Target: non-specific serine/threonine protein kinase from Mesangiospermae, the main group of flowering plants.

Target sequence: MTQMLTNILIYGAARHGSPLNFAARLHVALGSAKGILYLHTEADPPIIHRDIKASNILLDSKFNAKVSDFGISRLFPEADADASVSAHVFTYVKGTPGYVDPEYFQTHKLTEKSDVYSLGVVFLELLTGMYPISHGKHIVQEVL

Starting binder: QRVEAFRKAFRAAENEEFLKNENVQKLFREFIEAILNPSSSSKLLIQKLIRFLEALERVDEDDDDDQ

The predicted pose of the binder on its target:
């Protein structure tokens, strides 16, 4: 009943494109975005997932998306109420190749924006049916 | 650069109504402006994306109703 997004993407993409119609792809994208928003804003303290990828997005039979697998997620202290200051932490870089934010990779500075980058890669997968890394190149490079 | 990639993907999905709907285009521009603003929070970016995707979903549903 519940399955990973990668099962659908890999199956459809490997043949001639995604088996999901455009409306289903939008529904998955929306559910994924709402899940990340919940972690960043409704969780107390806020949670940075750190490993957003297609295999960590689960779909029910109606393609409602939920984010899963918090094994490397990080609880963040609540940021200053001043909107001009973002919470951040310097960490050893973790995540999955192809989804890791290059800025986080280069600086070791973990922020909520690291999850947003990874979500962007998932969106490109949904729209194109391509793997994040193929032929030694990132999907961002291939689309541009 | 990223705007063009999104346009290519939407053309591949054959959803021409995105290209003509003023509200969808407005929400897309707002999302892109938020991405380009270095002060934007992740919350703002995701909220703008959600509004854009919801508007796009409504346009797609209207096309189905037209038969």
């Amino acid at each position: 009943m519940t399955q990973m997004l990668t099962n659908i993407l890999i199956y459809g993409a490997a043949r001639h494109g995604s088996p999901l119609n455009f409306a289903a792809r939008l529904h998955v994208a929306l559910g994924s975005a709402k899940g990340i928003l919940y972690l960043h804003t409704e969780a107390d303290p806020p949670i940075i997932h750190r490993d957003i990828k297609a295999s960590n997005i689960l779909l029910d039979s109606k393609f409602n998306a939920k984010v899963s697998d918090f094994g490397i997620s990080r609880l963040f202290p609540e940021a200053d109420a001043d909107a001009s200051v973002s919470a951040h932490v310097f960490t050893y870089v973790k995540g999955t190749p192809g989804y890791v934010d290059p800025e986080y990779f280069q600086t070791h500075k973990l922020t909520e924006k690291s999850d947003v980058y990874s979500l962007g890669v998932v969106f490109l997968e949904l729209l194109t049916g391509m793997y994040p890394i193929s032929h030694g190149k990132h999907i961002v490079q291939e689309v541009l | 650069q990223r705007v063009e990639a999104f346009r290519k993907a939407f053309r591949a999905a054959e959803n021409e109504e995105f290209l003509k709907n003023e509200n969808v285009q407005k929400l897309f521009r707002e999302f892109i402006e938020a991405i380009l603003n270095p002060s934007s929070s992740s919350k703002l970016l995701i909220q703008k994306l959600i509004r854009f995707l919801e508007a796009l979903e409504r346009v797609d549903e209207d096309d189905d109703d037209d038969q």

All the binding effects described on this page were computed, as were the structures; none was measured.

## Step 1: L53Y

For the L53Y variant, predicted affinity for the target relative to the best design so far, here the starting design, stayed about level. Leu53 sat in helix 4 of the binder, packed on the target's Ala29, Leu30 and Phe123. Tyr53 packed on the target's Leu26 instead, and the pose shifted. Elsewhere, the binder's Phe28, Phe31 and Ile35 gained contacts with the target's Leu127, Phe123 and Gly120 respectively, while Ile46 lost its contact with Val116. The new contacts may have offset the lost ones. The mutation was not carried forward.

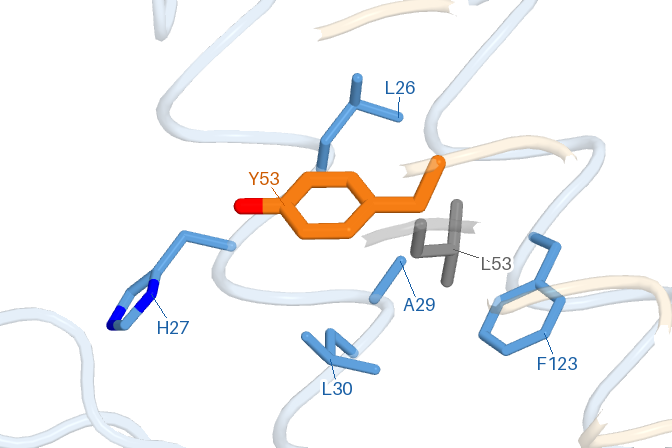
Close-up of L53Y, with the old side chain in gray, the new one in orange and the target's Leu26, His27, Ala29, Leu30 and Phe123 in blue. In every panel, a dashed line is a polar contact in that particular model; only those that persist from model to model count as bonds in the text.

## Step 2: E54I

It was E54I that was evaluated next, and the resulting binder was predicted to be a looser binder of the target than the best design so far. Glu54, in helix 4, packed on the target's Leu30 and formed a salt bridge with its Lys34. The model could not place Ile54 with confidence, so its new contacts are unknown. A likely reason for the loss is charge: isoleucine has none, and cannot pair with a lysine. Glu54 was kept.

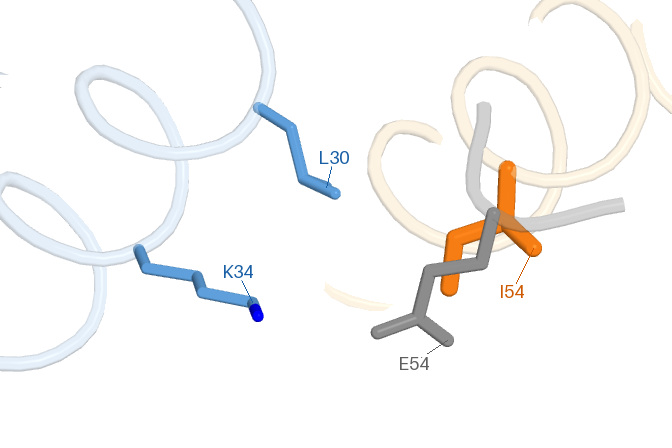
Close-up of E54I, with the target's Leu30 and Lys34.

## Step 3: K8Y + E57K

The calculations indicated that K8Y + E57K was roughly neutral toward complex formation with the target. Lys8, in helix 1, had only a marginal contact with the target's Val143; Tyr8 packed on Met130 and Glu142 and hydrogen-bonded to Glu142. Glu57, in helix 4, had touched the target's Leu26, His27 and Leu30 only lightly, and Lys57 packed on Leu26. The pose shifted, and the binder's Ala9 now packed on the target's Val143. These gains did not show up as stronger predicted binding, and the contacts do not explain why. Neither mutation was carried forward.

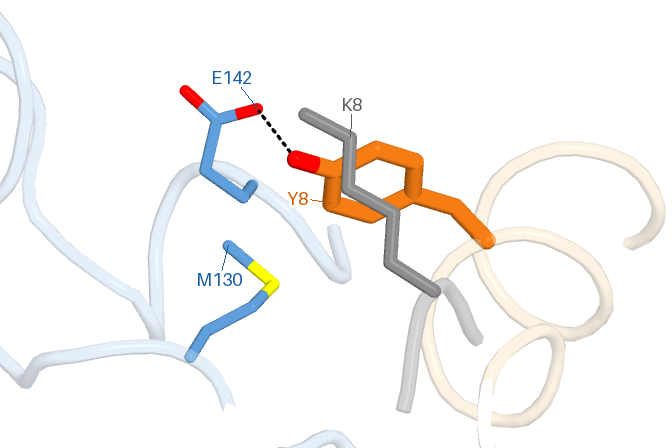
Close-up of K8Y, with the old binder laid onto the new pose and the target's Met130 and Glu142 shown.

## Step 4: E54I + E57D

E54I + E57D yielded a binder that, compared to the best design so far, was predicted to grip the target less firmly. Both residues sat in helix 4. Glu54 held the salt bridge to the target's Lys34, while Glu57 made only weak contact with Leu26, His27 and Leu30. Neither new side chain had a dependable modelled position. E54I had already been predicted to weaken binding on its own, so losing the charge opposite Lys34 probably contributed here too. E57D was never tried alone, and its share is unknown. The best design so far was unchanged.

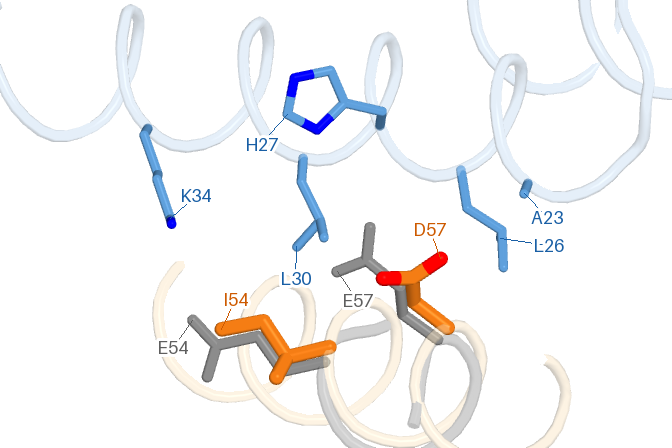
Close-up of E54I and E57D, with the variant laid onto the earlier design's pose and the target's Ala23, Leu26, His27, Leu30 and Lys34 shown.

## Step 5: S42D

Of the two, the best design so far and the S42D variant, the better predicted binder of the target was the best design so far. Ser42, in helix 4, hydrogen-bonded to the target's His40 and Glu112 and packed on Glu112 and Lys113. Asp42 could not be placed reliably. Aspartate would bring a negative charge close to the target's Glu112, which is also negative, and repulsion between them is a plausible reason for the drop. The neighboring Lys113 evidently did not make up for it in the prediction. Ser42 stayed.

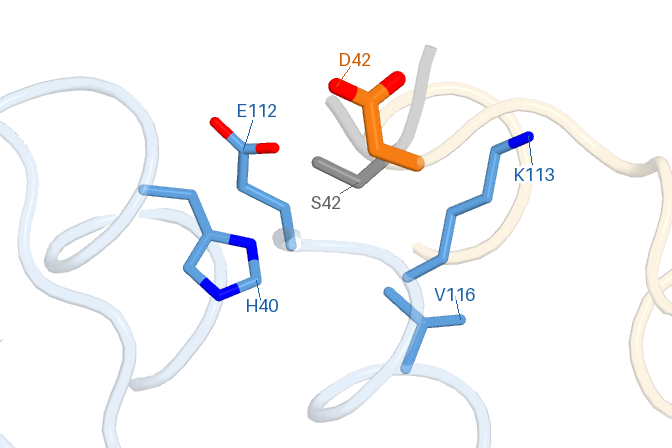
Close-up of S42D, with the target's His40, Glu112, Lys113 and Val116.

## Step 6: F6L + N15S

One would expect the F6L + N15S variant, compared with the best design so far, to bind the target about as tightly. Phe6, in helix 1, had no lasting contact with the target, and Leu6 made only a faint one with Leu124. Asn15, in a loop, packed on the target's Phe22, and so did the smaller Ser15. With so little altered at the interface, a level result is unsurprising. Neither mutation was carried forward.

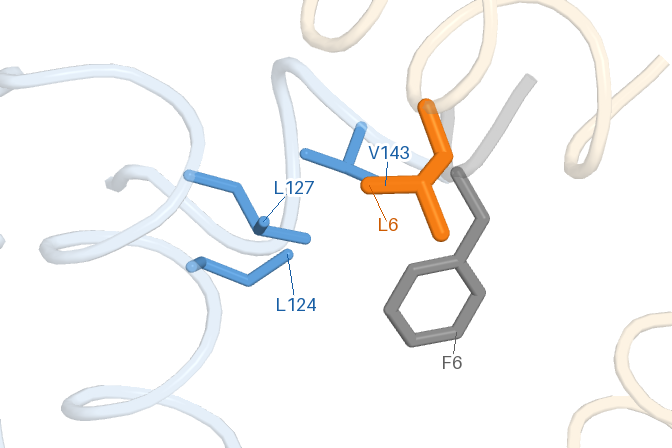
Close-up of F6L, with the target's Leu124, Leu127 and Val143.

## Step 7: K8V

For the K8V variant, predicted affinity for the target relative to the best design so far stayed about level. This step returned to position 8 in helix 1, where Lys8 only grazed the target's Val143. Val8 packed on Val143 properly, one nonpolar side chain against another. The extra contact was probably too small to matter much, and it came at the price of a charged group. Lys8 was retained.

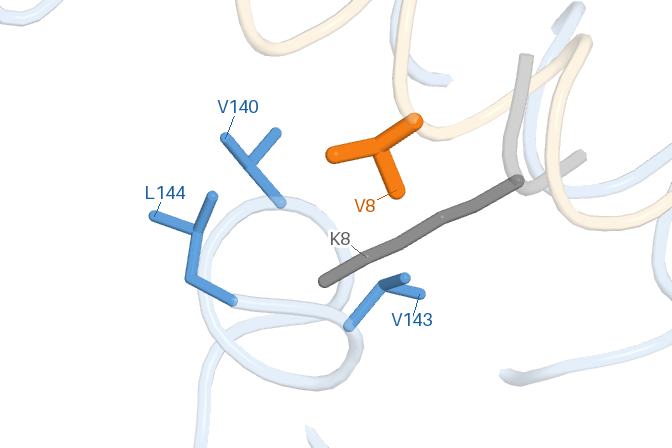
Close-up of K8V, with the old binder laid onto the new pose and the target's Val140, Val143 and Leu144 shown.

## Step 8: A5I + S40D

It was A5I + S40D that was evaluated here, and the resulting binder was predicted to be about as tight a binder of the target as the best design so far. Ala5, in helix 1, packed on the target's Val143, and the bulkier Ile5 did the same. Ser40, in a loop, hydrogen-bonded to the target's Lys113 through its backbone, and Asp40 kept that bond. The pose shifted, and the binder's Leu49 gained a contact with the target's Ala33. Because a backbone bond does not depend directly on the side chain, its survival makes sense. Neither mutation was carried forward.

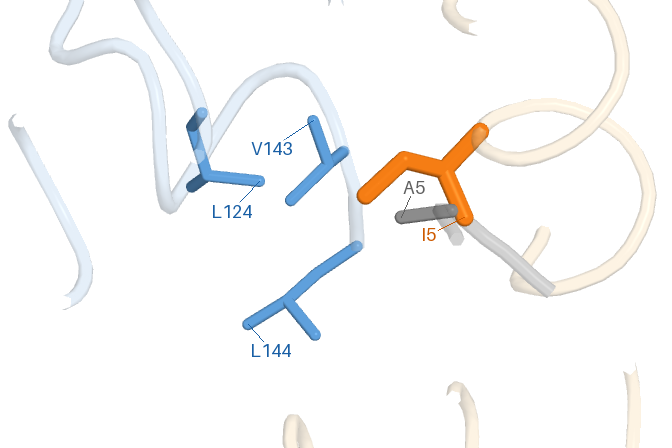
Close-up of A5I, with the target's Leu124, Val143 and Leu144.

## Step 9: I46A + D60Y

The calculations indicated that I46A + D60Y disfavored complex formation with the target. Ile46, in helix 4, packed on four of the target's residues: Ala33, Ile36, Leu37 and Val116. Asp60, near the end of the same helix, packed on Phe22 and Ala23. Neither Ala46 nor Tyr60 was placed confidently. Alanine is much smaller than isoleucine and would fill less of the nonpolar site around position 46, which may account for the loss, though this step could not separate the two mutations. Both were left out.

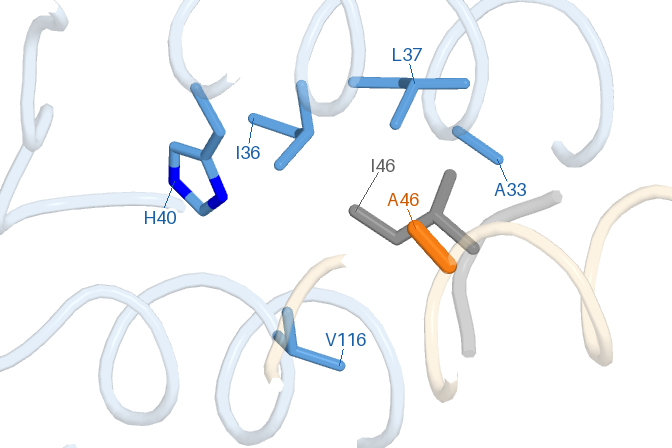
Close-up of I46A, with the target's Ala33, Ile36, Leu37, His40 and Val116.

## Step 10: P38A + L53I

P38A + L53I yielded a binder that, compared to the best design so far, was predicted to grip the target about as firmly. Pro38, in a loop, hydrogen-bonded to the target's Lys113 through its backbone, and Ala38 did too. In helix 4, Ile53 packed on the same target residues as Leu53 had: Ala29, Leu30 and Phe123. The pose shifted, bringing the binder's Arg2, Ala9 and Phe31 against the target's Leu144, Thr128 and Phe123 respectively. Leucine and isoleucine are similar in size and equally nonpolar, which fits the small effect. Neither mutation was carried forward.

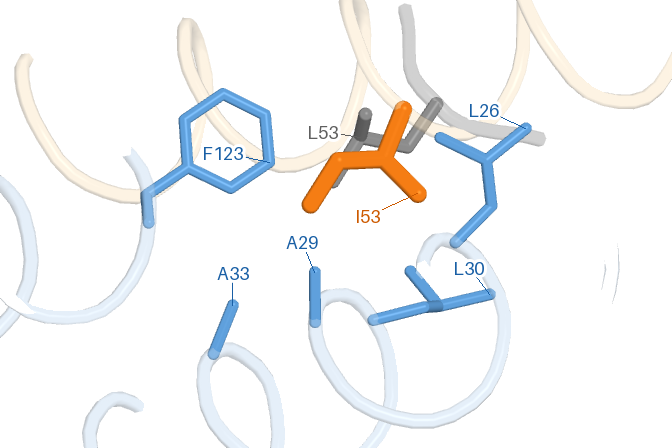
Close-up of L53I, with the target's Leu26, Ala29, Leu30, Ala33 and Phe123.

## Step 11: F10A + I50L

Of the two, the best design so far and the F10A + I50L variant, the better predicted binder of the target was neither; they came out about the same. Phe10, in a loop, packed on the target's Phe22. Ile50, in helix 4, packed on Leu30, Ala33 and Lys34. The model gave no trustworthy position for Ala10 or Leu50, so the contacts cannot explain why removing an aromatic ring cost so little. The best design so far remained the starting design.

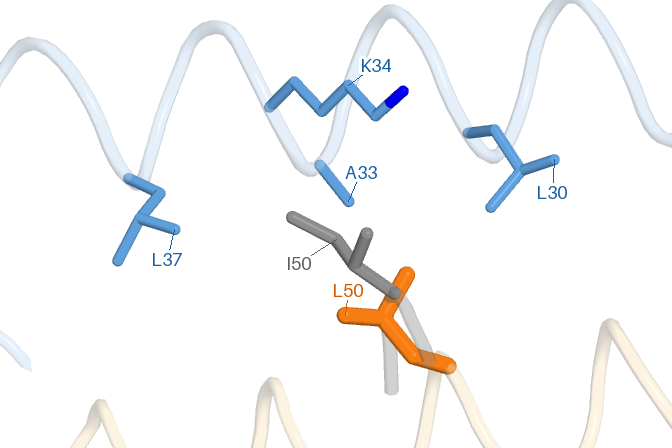
Close-up of I50L, with the target's Leu30, Ala33, Lys34 and Leu37.

## Step 12: D60Y

One would expect the D60Y variant, compared with the best design so far, to bind the target more tightly. Asp60, in helix 4, had packed on the target's Phe22 and Ala23; Tyr60 packed on Phe22 alone. A likely reason is that an aromatic side chain suits the aromatic Phe22 better than a charged one does. The result also shed light on step 9: since D60Y alone was predicted to help, I46A was the probable source of the loss there. D60Y was carried forward.

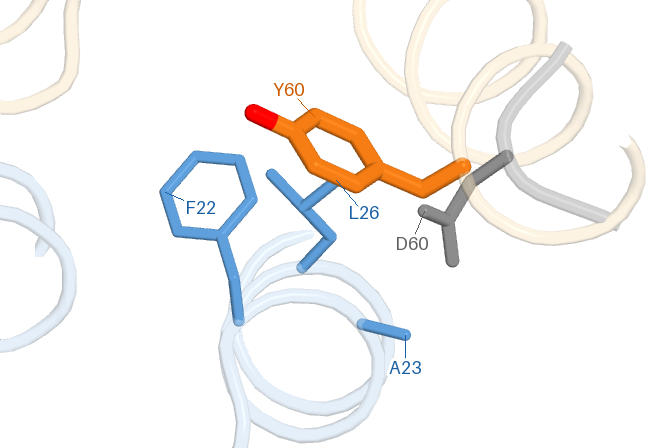
Close-up of D60Y, with the target's Phe22, Ala23 and Leu26.

## Step 13: K8L + I46R

For the K8L + I46R variant, predicted affinity for the target relative to the best design so far fell by a large margin. In the design carrying D60Y, Lys8 packed on the target's Val143 and Leu144, and its side chain hydrogen-bonded to the backbone of Val143. Ile46 still packed on Ala33, Ile36, Leu37 and Val116. Neither replacement had a confident placement. Arginine would put a positive charge among mostly nonpolar residues, a probable cause of the drop, although the part played by K8L was not isolated. Both mutations were dropped.

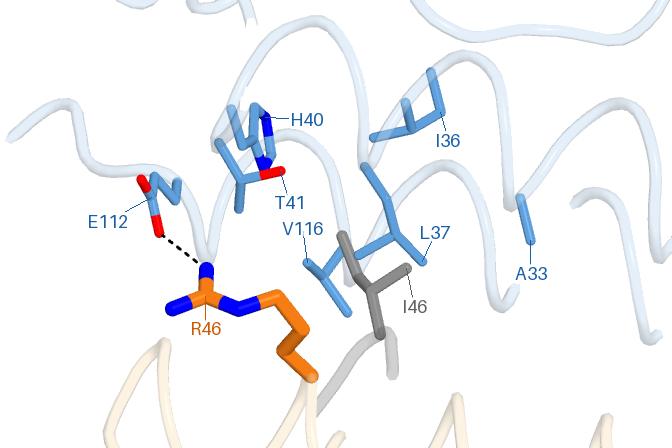
Close-up of I46R, with the target's Ala33, Ile36, Leu37, His40, Thr41, Glu112 and Val116.

## Step 14: R2W

It was R2W that was evaluated at this step, and the resulting binder was predicted to be about as tight a binder of the target as the best design so far. Arg2, in helix 1, formed salt bridges with the target's Asp101 and Glu103 and packed on Lys113 and Tyr117. Trp2 packed on Tyr117, Gly120, Leu124 and Val140, and the binder's Phe10 gained a contact with Phe22. The wider packing probably paid for the lost charge pairs, and no more than that. Arg2 was kept.

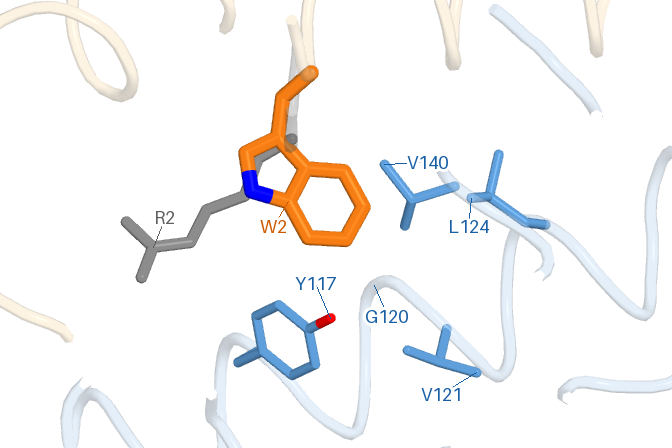
Close-up of R2W, with the old binder laid onto the new pose and the target's Tyr117, Gly120, Val121, Leu124 and Val140 shown.

## Step 15: A12Y + L45T

The calculations indicated that A12Y + L45T strongly favored complex formation with the target. Ala12, in a loop, had scarcely met the target's Thr128, whereas Tyr12 packed on Arg25, Leu127 and Thr128. In helix 4, Leu45 had packed on Lys113, and Thr45 made only a slight contact with Val116.

The pose shifted as well. Lys8 now packed on the target's Met130 and formed a salt bridge with Glu142, and Ala9 packed on Val143. In exchange, Ser42 lost its hydrogen bond to and packing on Glu112, and Lys43 its packing on Thr41. Tyrosine's much larger surface is a likely contributor, but the two mutations were never separated. Both were carried forward, joining D60Y.

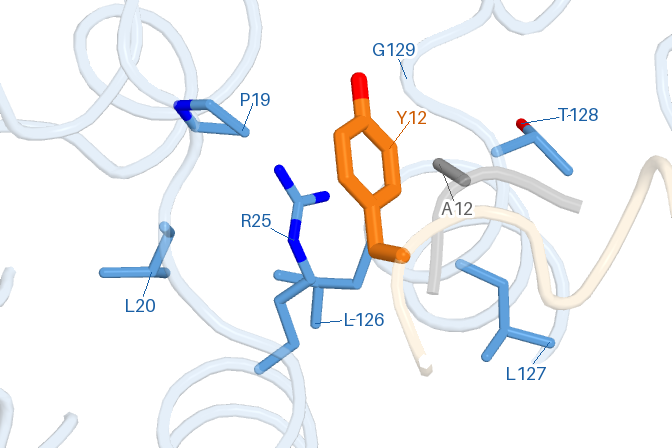
Close-up of A12Y, with the old binder laid onto the new pose and the target's Pro19, Leu20, Arg25, Leu126, Leu127, Thr128 and Gly129 shown.

## Step 16: F10L + A13E

F10L + A13E yielded a binder that, compared to the best design so far, was predicted to grip the target far less firmly. Both residues sat in the loop facing the target's Phe22. Phe10 had packed on Phe22 and Leu127, and Leu10 kept only Leu127. Ala13 had packed on Phe22, and Glu13 found no stable contact. The pose shifted: Lys8 lost Met130 and its salt bridge with Glu142, and Ala9 lost Val143, while Leu49 gained Phe123. A charged side chain is a poor match for Phe22, which may be part of the reason, but the two mutations cannot be told apart. Neither was kept.

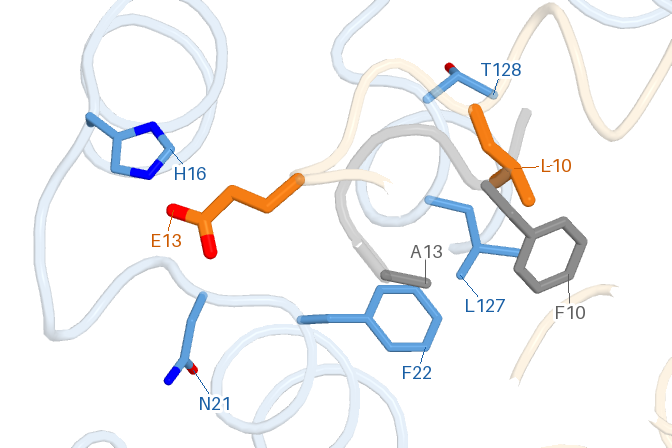
Close-up of F10L and A13E, with the target's His16, Asn21, Phe22, Leu127 and Thr128.

## Step 17: A9V + L53I

Of the two, the best design so far and the A9V + L53I variant, the better predicted binder of the target was the variant. Ala9, in helix 1, packed on the target's Val143, and so did Val9. In helix 4, Ile53 kept Leu53's contacts with Ala29, Leu30 and Phe123 and added Leu26. Nearby, Tyr12 exchanged Thr128 for Gly129, and the contact with Phe123 passed from Leu56 to Leu49. Valine offers more nonpolar surface than alanine, which may have helped, though neither mutation was isolated. Both were carried forward.

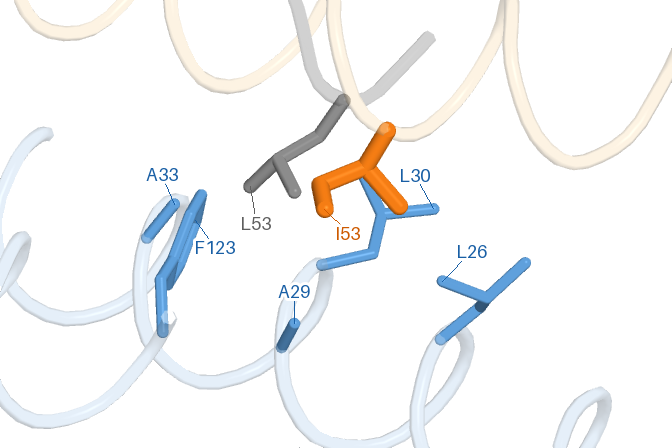
Close-up of L53I, with the target's Leu26, Ala29, Leu30, Ala33 and Phe123.

## Step 18: F31L + P38D

One would expect the F31L + P38D variant, compared with the best design so far, to bind the target much more weakly. Phe31, in helix 3, packed on the target's Gly120, Phe123 and Leu124, but Leu31 held no steady contact. Pro38, in a loop, packed on Lys113, and Asp38 hardly reached it. Phe28 also lost Leu124 and Val143, while Tyr12 went back from Gly129 to Thr128. Leucine is smaller than phenylalanine and lacks its ring, a probable factor, but the pair was not split. Neither mutation was kept.

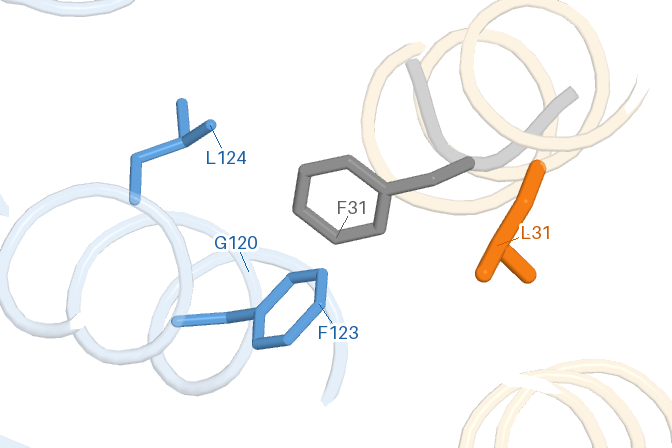
Close-up of F31L, with the target's Gly120, Phe123 and Leu124.

## Final design

The best design overall was the one from step 17, carrying A9V, A12Y, L45T, L53I and D60Y. It was predicted to bind the target far better than the starting design, and its interface was modelled with confidence.

Final binder: QRVEAFRKVFRYAENEEFLKNENVQKLFREFIEAILNPSSSSKLTIQKLIRFIEALERVYEDDDDDQ

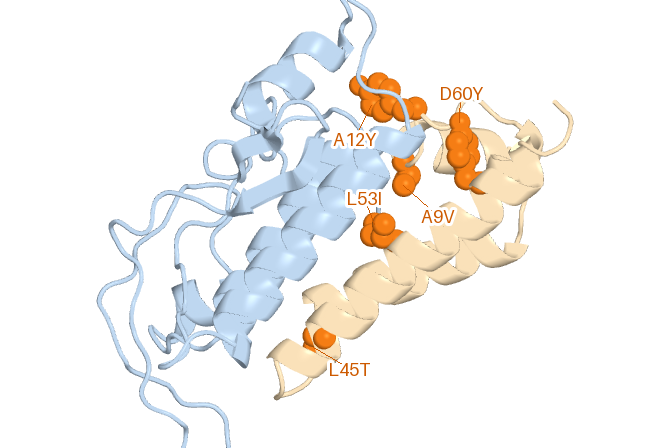
The whole final complex, with the target in pale blue, the binder in pale orange and the side chains that differ from the start as orange spheres.

## What this target wants from a binder

The predictions favor a nonpolar face on helix 4. Ile46 sits at its center, against the target's Ala33, Ile36, Leu37 and Val116, and a bulky nonpolar side chain looks best there: alanine appeared costly, and arginine was part of a large loss. Position 53 was more forgiving, since tyrosine and isoleucine both held their own, and isoleucine was part of a later gain.

Around the target's Phe22, the predictions favor aromatic or small side chains over charged ones. Tyr60 in place of aspartate is the clearest single gain. Tyr12 came with a large improvement, shared with L45T, and in the final model it packs on Pro19, Phe22, Arg25 and Gly129. Glutamate at position 13 is best avoided, though it was tested only alongside F10L. Phe10 itself remains an open question, because F10A + I50L was neutral.

On helix 3, Phe31 against the target's Gly120, Phe123 and Leu124 seems worth keeping, with the caution that F31L was tried only with P38D.

Polar positions need matching charge. Ser42 suits the site by His40 and Glu112, where aspartate was predicted to hurt. Glu54 should stay acidic on the evidence of E54I, even though its salt bridge to Lys34 is not among the final model's steady contacts. Lys8 pairs with Glu142 in the final design, but valine was neutral there in the starting design, so its importance is less certain.